The binder covered a largely helical surface of the proteic killer suppression protein from Bacteroidota, where lysine and arginine side chains lay among tyrosines, isoleucines and a short stretch of loop.

Target sequence: MNIEFENAALEELYTNGATQDHQYKRLPKDIIKRYIKVVNYIKGVRRLEDLFLIKSLHYEKKKGDLNGVDAVWINDQYRLFFYSSPDETGIIVNALLFEISKHYE

The binder was an 86-residue miniprotein that faced this surface with four β-strands.

Starting sequence: GMKSYERTVNLDGEDYSLFVDIEEFDNGTMEVWLFLFGPEFYFGFAIMPLSSTPKEIADELVELAKSLLSEDETKEVEKEIEKIFN

Folding the sequences together gives this model.
Amino acid sequence: MNIEFENAALEELYTNGATQDHQYKRLPKDIIKRYIKVVNYIKGVRRLEDLFLIKSLHYEKKKGDLNGVDAVWINDQYRLFFYSSPDETGIIVNALLFEISKHYE
Amino acid sequence: GMKSYERTVNLDGEDYSLFVDIEEFDNGTMEVWLFLFGPEFYFGFAIMPLSSTPKEIADELVELAKSLLSEDETKEVEKEIEKIFN
Repeated sequence: MNIEFENAALEELYTNGATQDHQYKRLPKDIIKRYIKVVNYIKGVRRLEDLFLIKSLHYEKKKGDLNGVDAVWINDQYRLFFYSSPDETGIIVNALLFEISKHYE
Repeated sequence: GMKSYERTVNLDGEDYSLFVDIEEFDNGTMEVWLFLFGPEFYFGFAIMPLSSTPKEIADELVELAKSLLSEDETKEVEKEIEKIFN
């Protein structure tokens, strides 16, 4: 899929392995490595539905308060949230990454 | 399953955290990852058969290091990779 980062902190984590953004600057290296792997898995599939084939991602389209948000696991404690969109052919090929979120339950 | 190995390596007088991550998959393959955290940041990965020997894994990680680093830096990283797999 085509990857875009909604904010500089998420891009810095992927390209530099670190960020000074207060929200993410203290992420453990283990989480940063898993985030980079997850971004590469999303980048490596051709379309959104292919994420179901990667069992470790636990991909889902969220419902309720996060309706329309796409989510994957970084690990059992952290999620990566993104928006997905189609190209001109109607195939969902674009991912806009917007948040690494700590899972509360 | 997943395994992670951590080493410290000195490159041109600067300390780096070297990680080797191996993740095995049900399809008969594994992913081998190289990470270097320090004044600069580097990563690379390769897909290998689960049947790969420790020497084959070490050799692939050295090839990843060659694609990311100078010749002298690669030699220092190679020493640490060999300690993981010997």

All structures and binding effects here were model predictions, and experiments might show something different. Each round compared a variant with the parent sequence, meaning the best design up to that point.

Round 1 tested p.Phe19Trp in the binder's second strand, where phenylalanine lay against target Lys29 and Lys33. Computed binding was essentially unchanged, and the parent sequence stayed. Tryptophan touched Lys33 but no longer rested on Lys29, so the larger ring apparently offered no advantage.

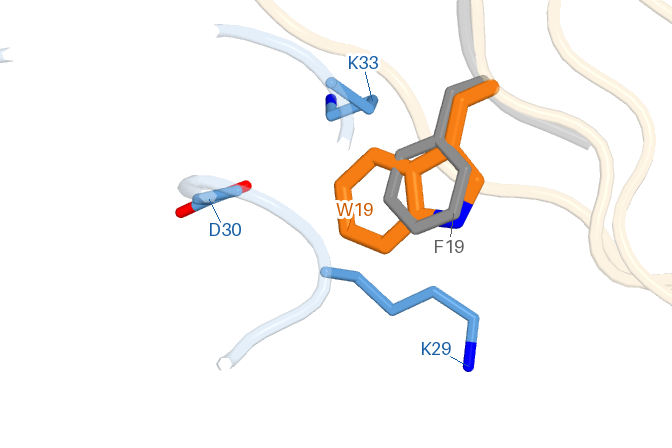
The p.Phe19Trp site, with the old side chain in gray, the new one in orange, and target Lys29, Asp30 and Lys33 in blue. The close-ups each come from a single predicted structure, whose polar contacts are dashed; the text counts only contacts that most of the models share.

Round 2 paired p.Glu31Asp in the third strand with p.Phe45Tyr in the fourth. Glu31 had leaned on and hydrogen-bonded to target Tyr41, while Phe45 grazed target Asn40. The pair came out far behind in the prediction and was dropped. The variant could not be placed reliably on the target. Aspartate's shorter reach or tyrosine's added hydroxyl might have been responsible, but neither was tested alone.

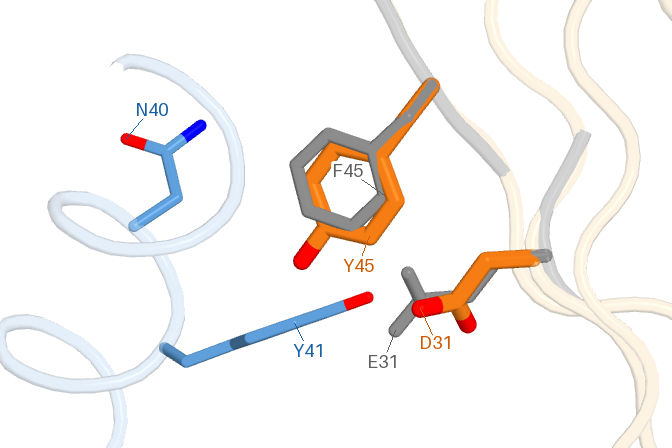
The p.Glu31Asp and p.Phe45Tyr variant laid onto the parent's pose, beside target Asn40 and Tyr41.

Round 3 introduced p.Met2Glu in the first strand, where methionine only brushed target Arg34. Computed binding went up, and the variant became the parent sequence. Glu2 formed salt bridges with target Arg34 and Lys37, and binder Glu23 gained a hydrogen bond to target Tyr41. A carboxylate probably suited this positive patch better than a neutral side chain did.

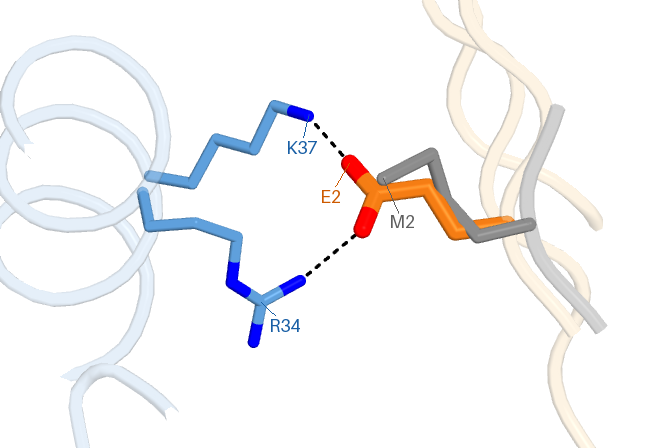
The p.Met2Glu site with target Arg34 and Lys37.

In round 4, p.Phe41Asn replaced a fourth-strand ring that nestled against target Thr15, Asn16, Gly17 and Ile36. The mutation was predicted to be very harmful and was not kept. Asparagine contacted only Asn16, hydrogen-bonding to its backbone. That bond seemingly could not repay the loss of the ring's broad packing.

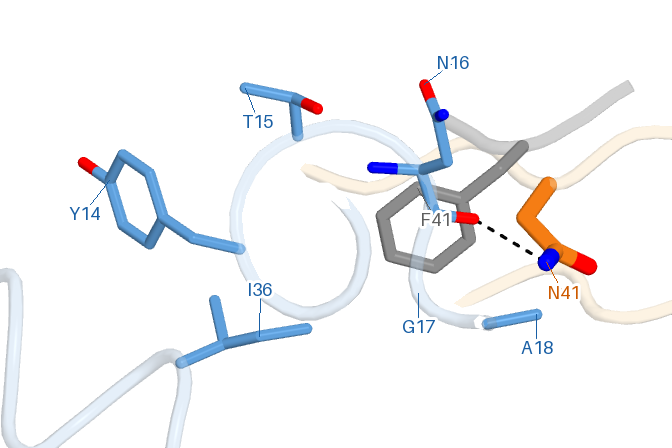
Binder p.Phe41Asn beside target Tyr14 through Ala18 and Ile36.

Round 5 enlarged the same ring with p.Phe41Trp, again where phenylalanine met target Thr15 through Gly17 and Ile36. This variant was predicted to bind far worse and was set aside. No dependable bound arrangement emerged, so crowding by the indole remained only a possible explanation.

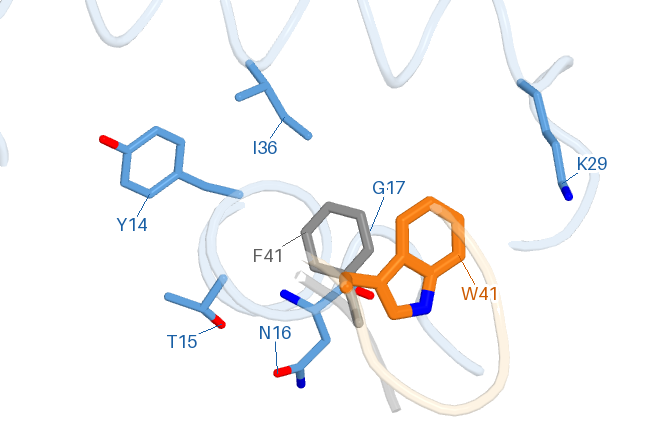
Binder p.Phe41Trp with target Tyr14 through Gly17, Lys29 and Ile36.

Round 6 combined p.Ser17Asp in the second strand with p.Phe43Asn in the fourth. Ser17 had scarcely reached target Lys29, whereas Phe43 sat against target Tyr14 and Ile36. The variant came out ahead in the prediction, and both mutations were carried forward. Asp17 made a salt bridge with Lys29, Asn43 only skimmed Ile36, and binder Trp33 now packed against Ile36. The new charge pair may have outweighed the lost ring, although the two mutations' contributions could not be separated.

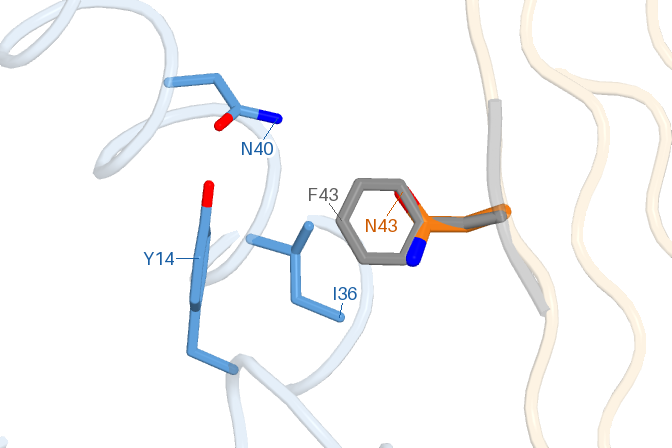
The p.Phe43Asn site with target Tyr14, Ile36 and Asn40.

Round 7 used p.Phe41Tyr to add a hydroxyl to the binder ring covering target Thr15 through Gly17 and Ile36. Computed binding went down sharply, so phenylalanine stayed. The tyrosine still met Thr15 through Gly17 but lost Ile36, which suggested that the hydroxyl fitted poorly near that nonpolar side chain.

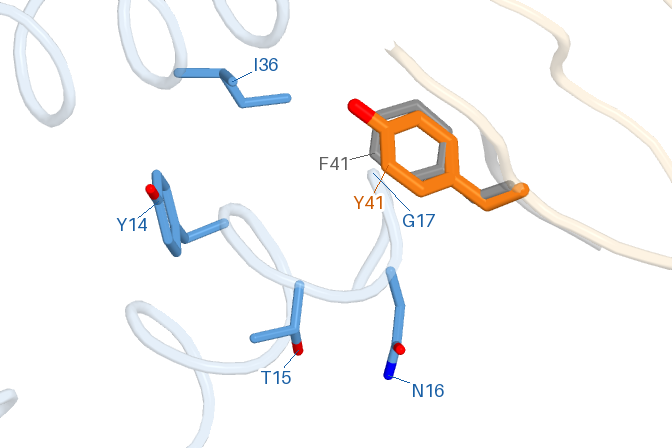
Binder p.Phe41Tyr beside target Tyr14 through Gly17 and Ile36.

Round 8 brought together p.Phe25Tyr and p.Phe41Ile. Phe25, in the second strand, had rested on target Tyr41, and binder Phe41 on target Thr15 through Gly17 and Ile36. The combination was predicted to be strongly harmful and was discarded. Its placement on the target was uncertain. Earlier rounds made the loss of Phe41 a likely cause, without clearing p.Phe25Tyr.

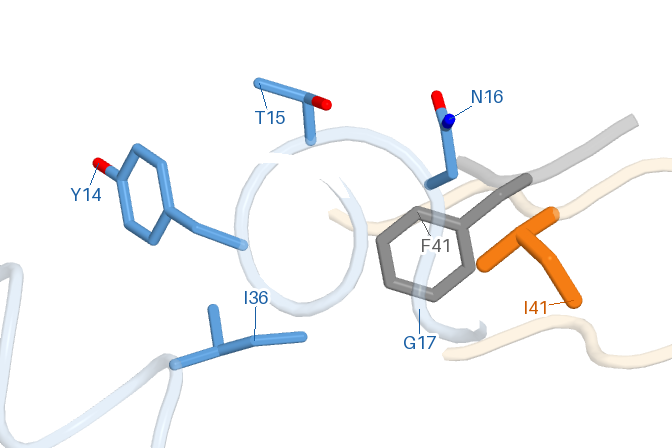
Binder p.Phe41Ile with target Tyr14 through Gly17 and Ile36.

Round 9 tested p.Asp21Asn in the second strand, where aspartate lay against target Lys33 and Lys37 and formed salt bridges with both. The variant fell far behind in the prediction, and the parent sequence stood. No trustworthy complex was obtained. Since asparagine is nearly the same size as aspartate, the missing charge was the probable cause.

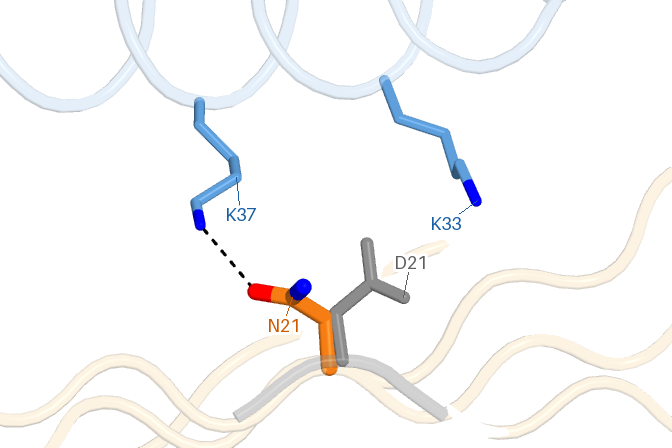
The p.Asp21Asn site with target Lys33 and Lys37.

Round 10 applied p.Phe41Asn to a parent that now carried Asp17 and Asn43, removing the ring from target Thr15 through Gly17 and Ile36. Computed binding again dropped steeply, and the mutation was rejected. Asparagine merely grazed target Asn16, Gly17 and Ala18. Binder Phe19 and Asp21 also lost their packing on target Lys29 and Lys33, respectively, and binder Glu31 lost its hydrogen bond to target Tyr41. The ring may therefore have helped seat the whole sheet.

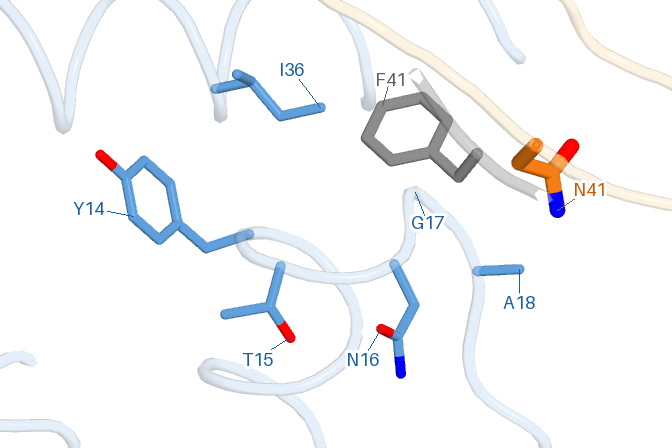
Binder p.Phe41Asn near target Tyr14 through Ala18 and Ile36.

Round 11 introduced p.Glu23Trp in the second strand and p.Phe35Trp in the third. Glu23 had made a salt bridge with target Arg34 and a hydrogen bond to target Tyr41, while Phe35 lay across target Lys33, Ile36 and Lys37. The double mutant was predicted to bind much worse and was not retained. Trp35 kept the same partners, but Trp23 traded its polar bonds for packing on Arg34 and Lys37. Binder Ser4 lost its hydrogen bond to Lys33, and binder Asp21 its packing on Lys37. Lost charge pairing, added bulk or both could have accounted for the drop.

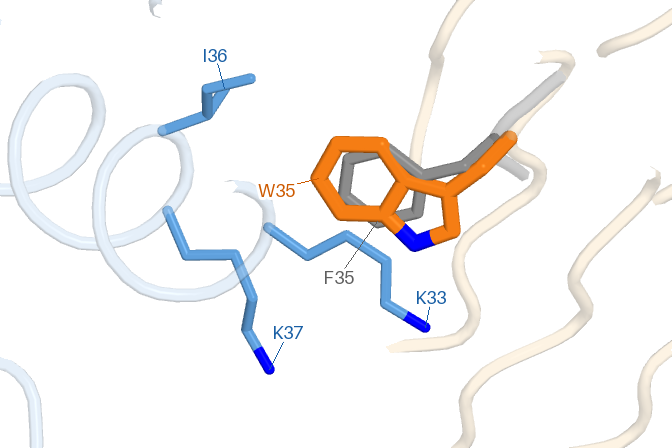
The p.Phe35Trp site with target Lys33, Ile36 and Lys37.

In round 12, p.Glu31Thr replaced the third-strand glutamate that touched and hydrogen-bonded to target Tyr41. The mutation was predicted to be helpful and entered the parent sequence. Threonine preserved both interactions. Binder Glu23 gained packing on that tyrosine and a hydrogen bond to target Ser56, and binder Asp26, in a loop, formed a salt bridge with target Lys55, although binder Trp33 left target Ile36. Threonine, compact and well suited to strands, perhaps let this part of the binder settle closer.

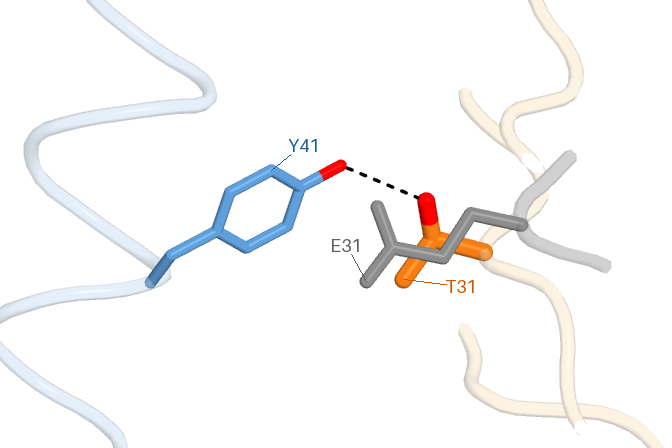
The p.Glu31Thr site with target Tyr41.

Round 13 joined p.Phe19Tyr, at the ring lying on target Lys29 and Lys33, with p.Ala58Phe, at a first-helix position that had no consistent target contact. Together they were predicted to be harmless but no better, and neither was kept. Tyr19 held both lysines and Phe58 found no lasting partner, consistent with a little-changed interface.

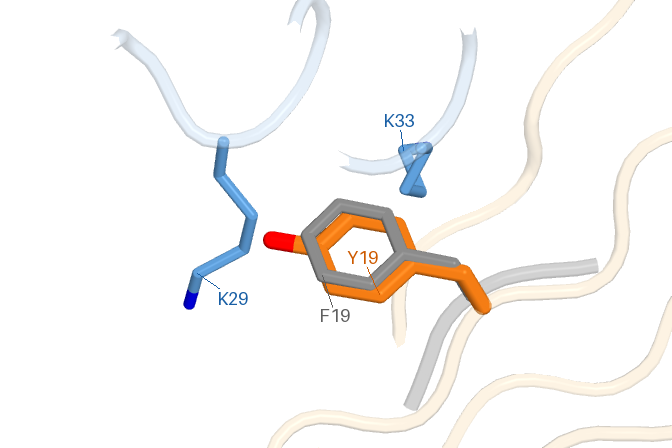
The p.Phe19Tyr site with target Lys29 and Lys33.

Round 14 tried p.Asp21Asn in the Thr31 parent, where aspartate still bridged target Lys33 and Lys37. Predicted binding was far worse, and aspartate remained. Asparagine touched and hydrogen-bonded to Lys37, but both salt bridges were gone. Binder Glu23 switched its salt bridge from target Arg34 to Lys37, while binder Ser4 lost its bond to Lys33 and binder Phe35 its packing on Lys37. The charge of Asp21 probably organized both lysines for the neighboring side chains.

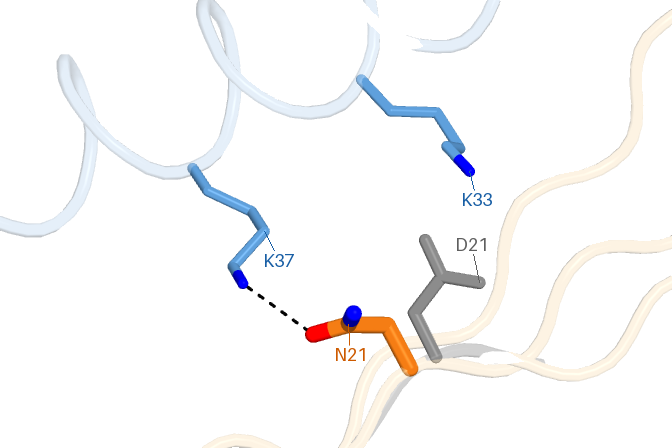
Binder p.Asp21Asn beside target Lys33 and Lys37.

Round 15 placed p.Ser4Asp in the first strand, where serine hydrogen-bonded to target Lys33. The variant came out about level in the prediction, leaving the parent sequence unchanged. Asp4 made no persistent target contact. The serine's bond thus seemed dispensable, and an acid near a lysine did not guarantee a salt bridge.

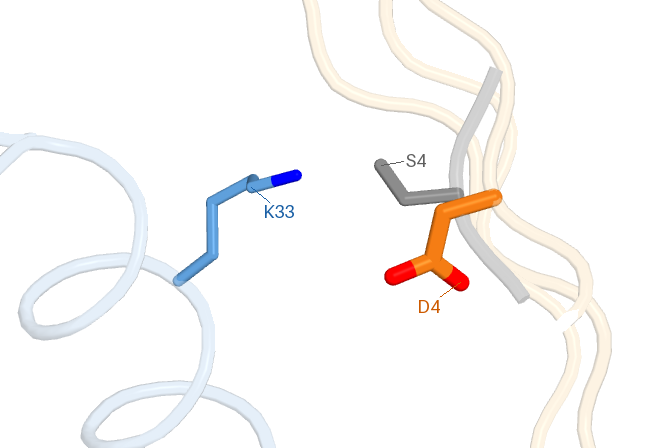
The p.Ser4Asp site with target Lys33.

Round 16 combined p.Thr8Asn, at a first-strand position without stable target contact, with p.Thr31Glu, where threonine touched and hydrogen-bonded to target Tyr41. Computed binding went down, and both mutations were dropped. Asn8 made no regular contact, and Glu31 kept both interactions with the tyrosine. However, binder Glu23 and Trp33 stopped packing on it, Glu23 lost its bond to target Ser56, and Trp33 returned to target Ile36. This partial reversal of round 12 pointed to position 31, though an effect of Asn8 was not excluded.

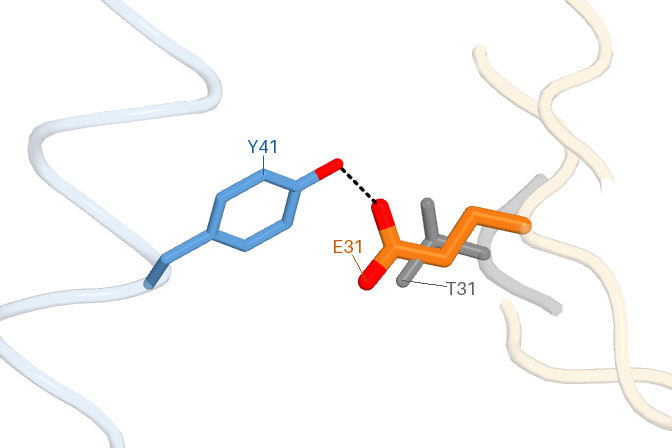
The p.Thr31Glu site with target Tyr41.

The best design overall was the round 12 variant, carrying p.Met2Glu, p.Ser17Asp, p.Glu31Thr and p.Phe43Asn. It was predicted to bind far better than the starting sequence, with a confidently modelled interface.

Final sequence: GEKSYERTVNLDGEDYDLFVDIEEFDNGTMTVWLFLFGPEFYNGFAIMPLSSTPKEIADELVELAKSLLSEDETKEVEKEIEKIFN

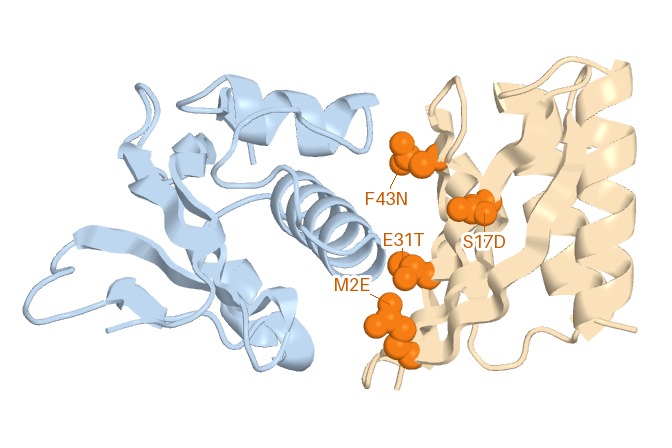
The whole final complex, with the target in pale blue, the binder in pale orange, and side chains that differ from the start as orange spheres.

The predictions favored a sheet that met the target's positive charges with well-placed acids. Binder Asp21 paired with target Lys33 and Lys37, Glu2 with Arg34 and Lys37, Asp17 with Lys29, Glu23 with Arg34, and Asp26 with Lys55. Binder Phe19, Trp33, Phe35 and Phe37 laid aromatic rings along the target's lysines, while binder Phe25 and Thr31 met target Tyr41, with threonine preferred to glutamate at position 31. At binder position 41, the predictions favored phenylalanine over every replacement tried, whereas positions 4 and 19 tolerated the substitutions tested. The changes they most clearly argued against were replacing Phe41, neutralizing Asp21, and putting tryptophan at positions 23 and 35 together.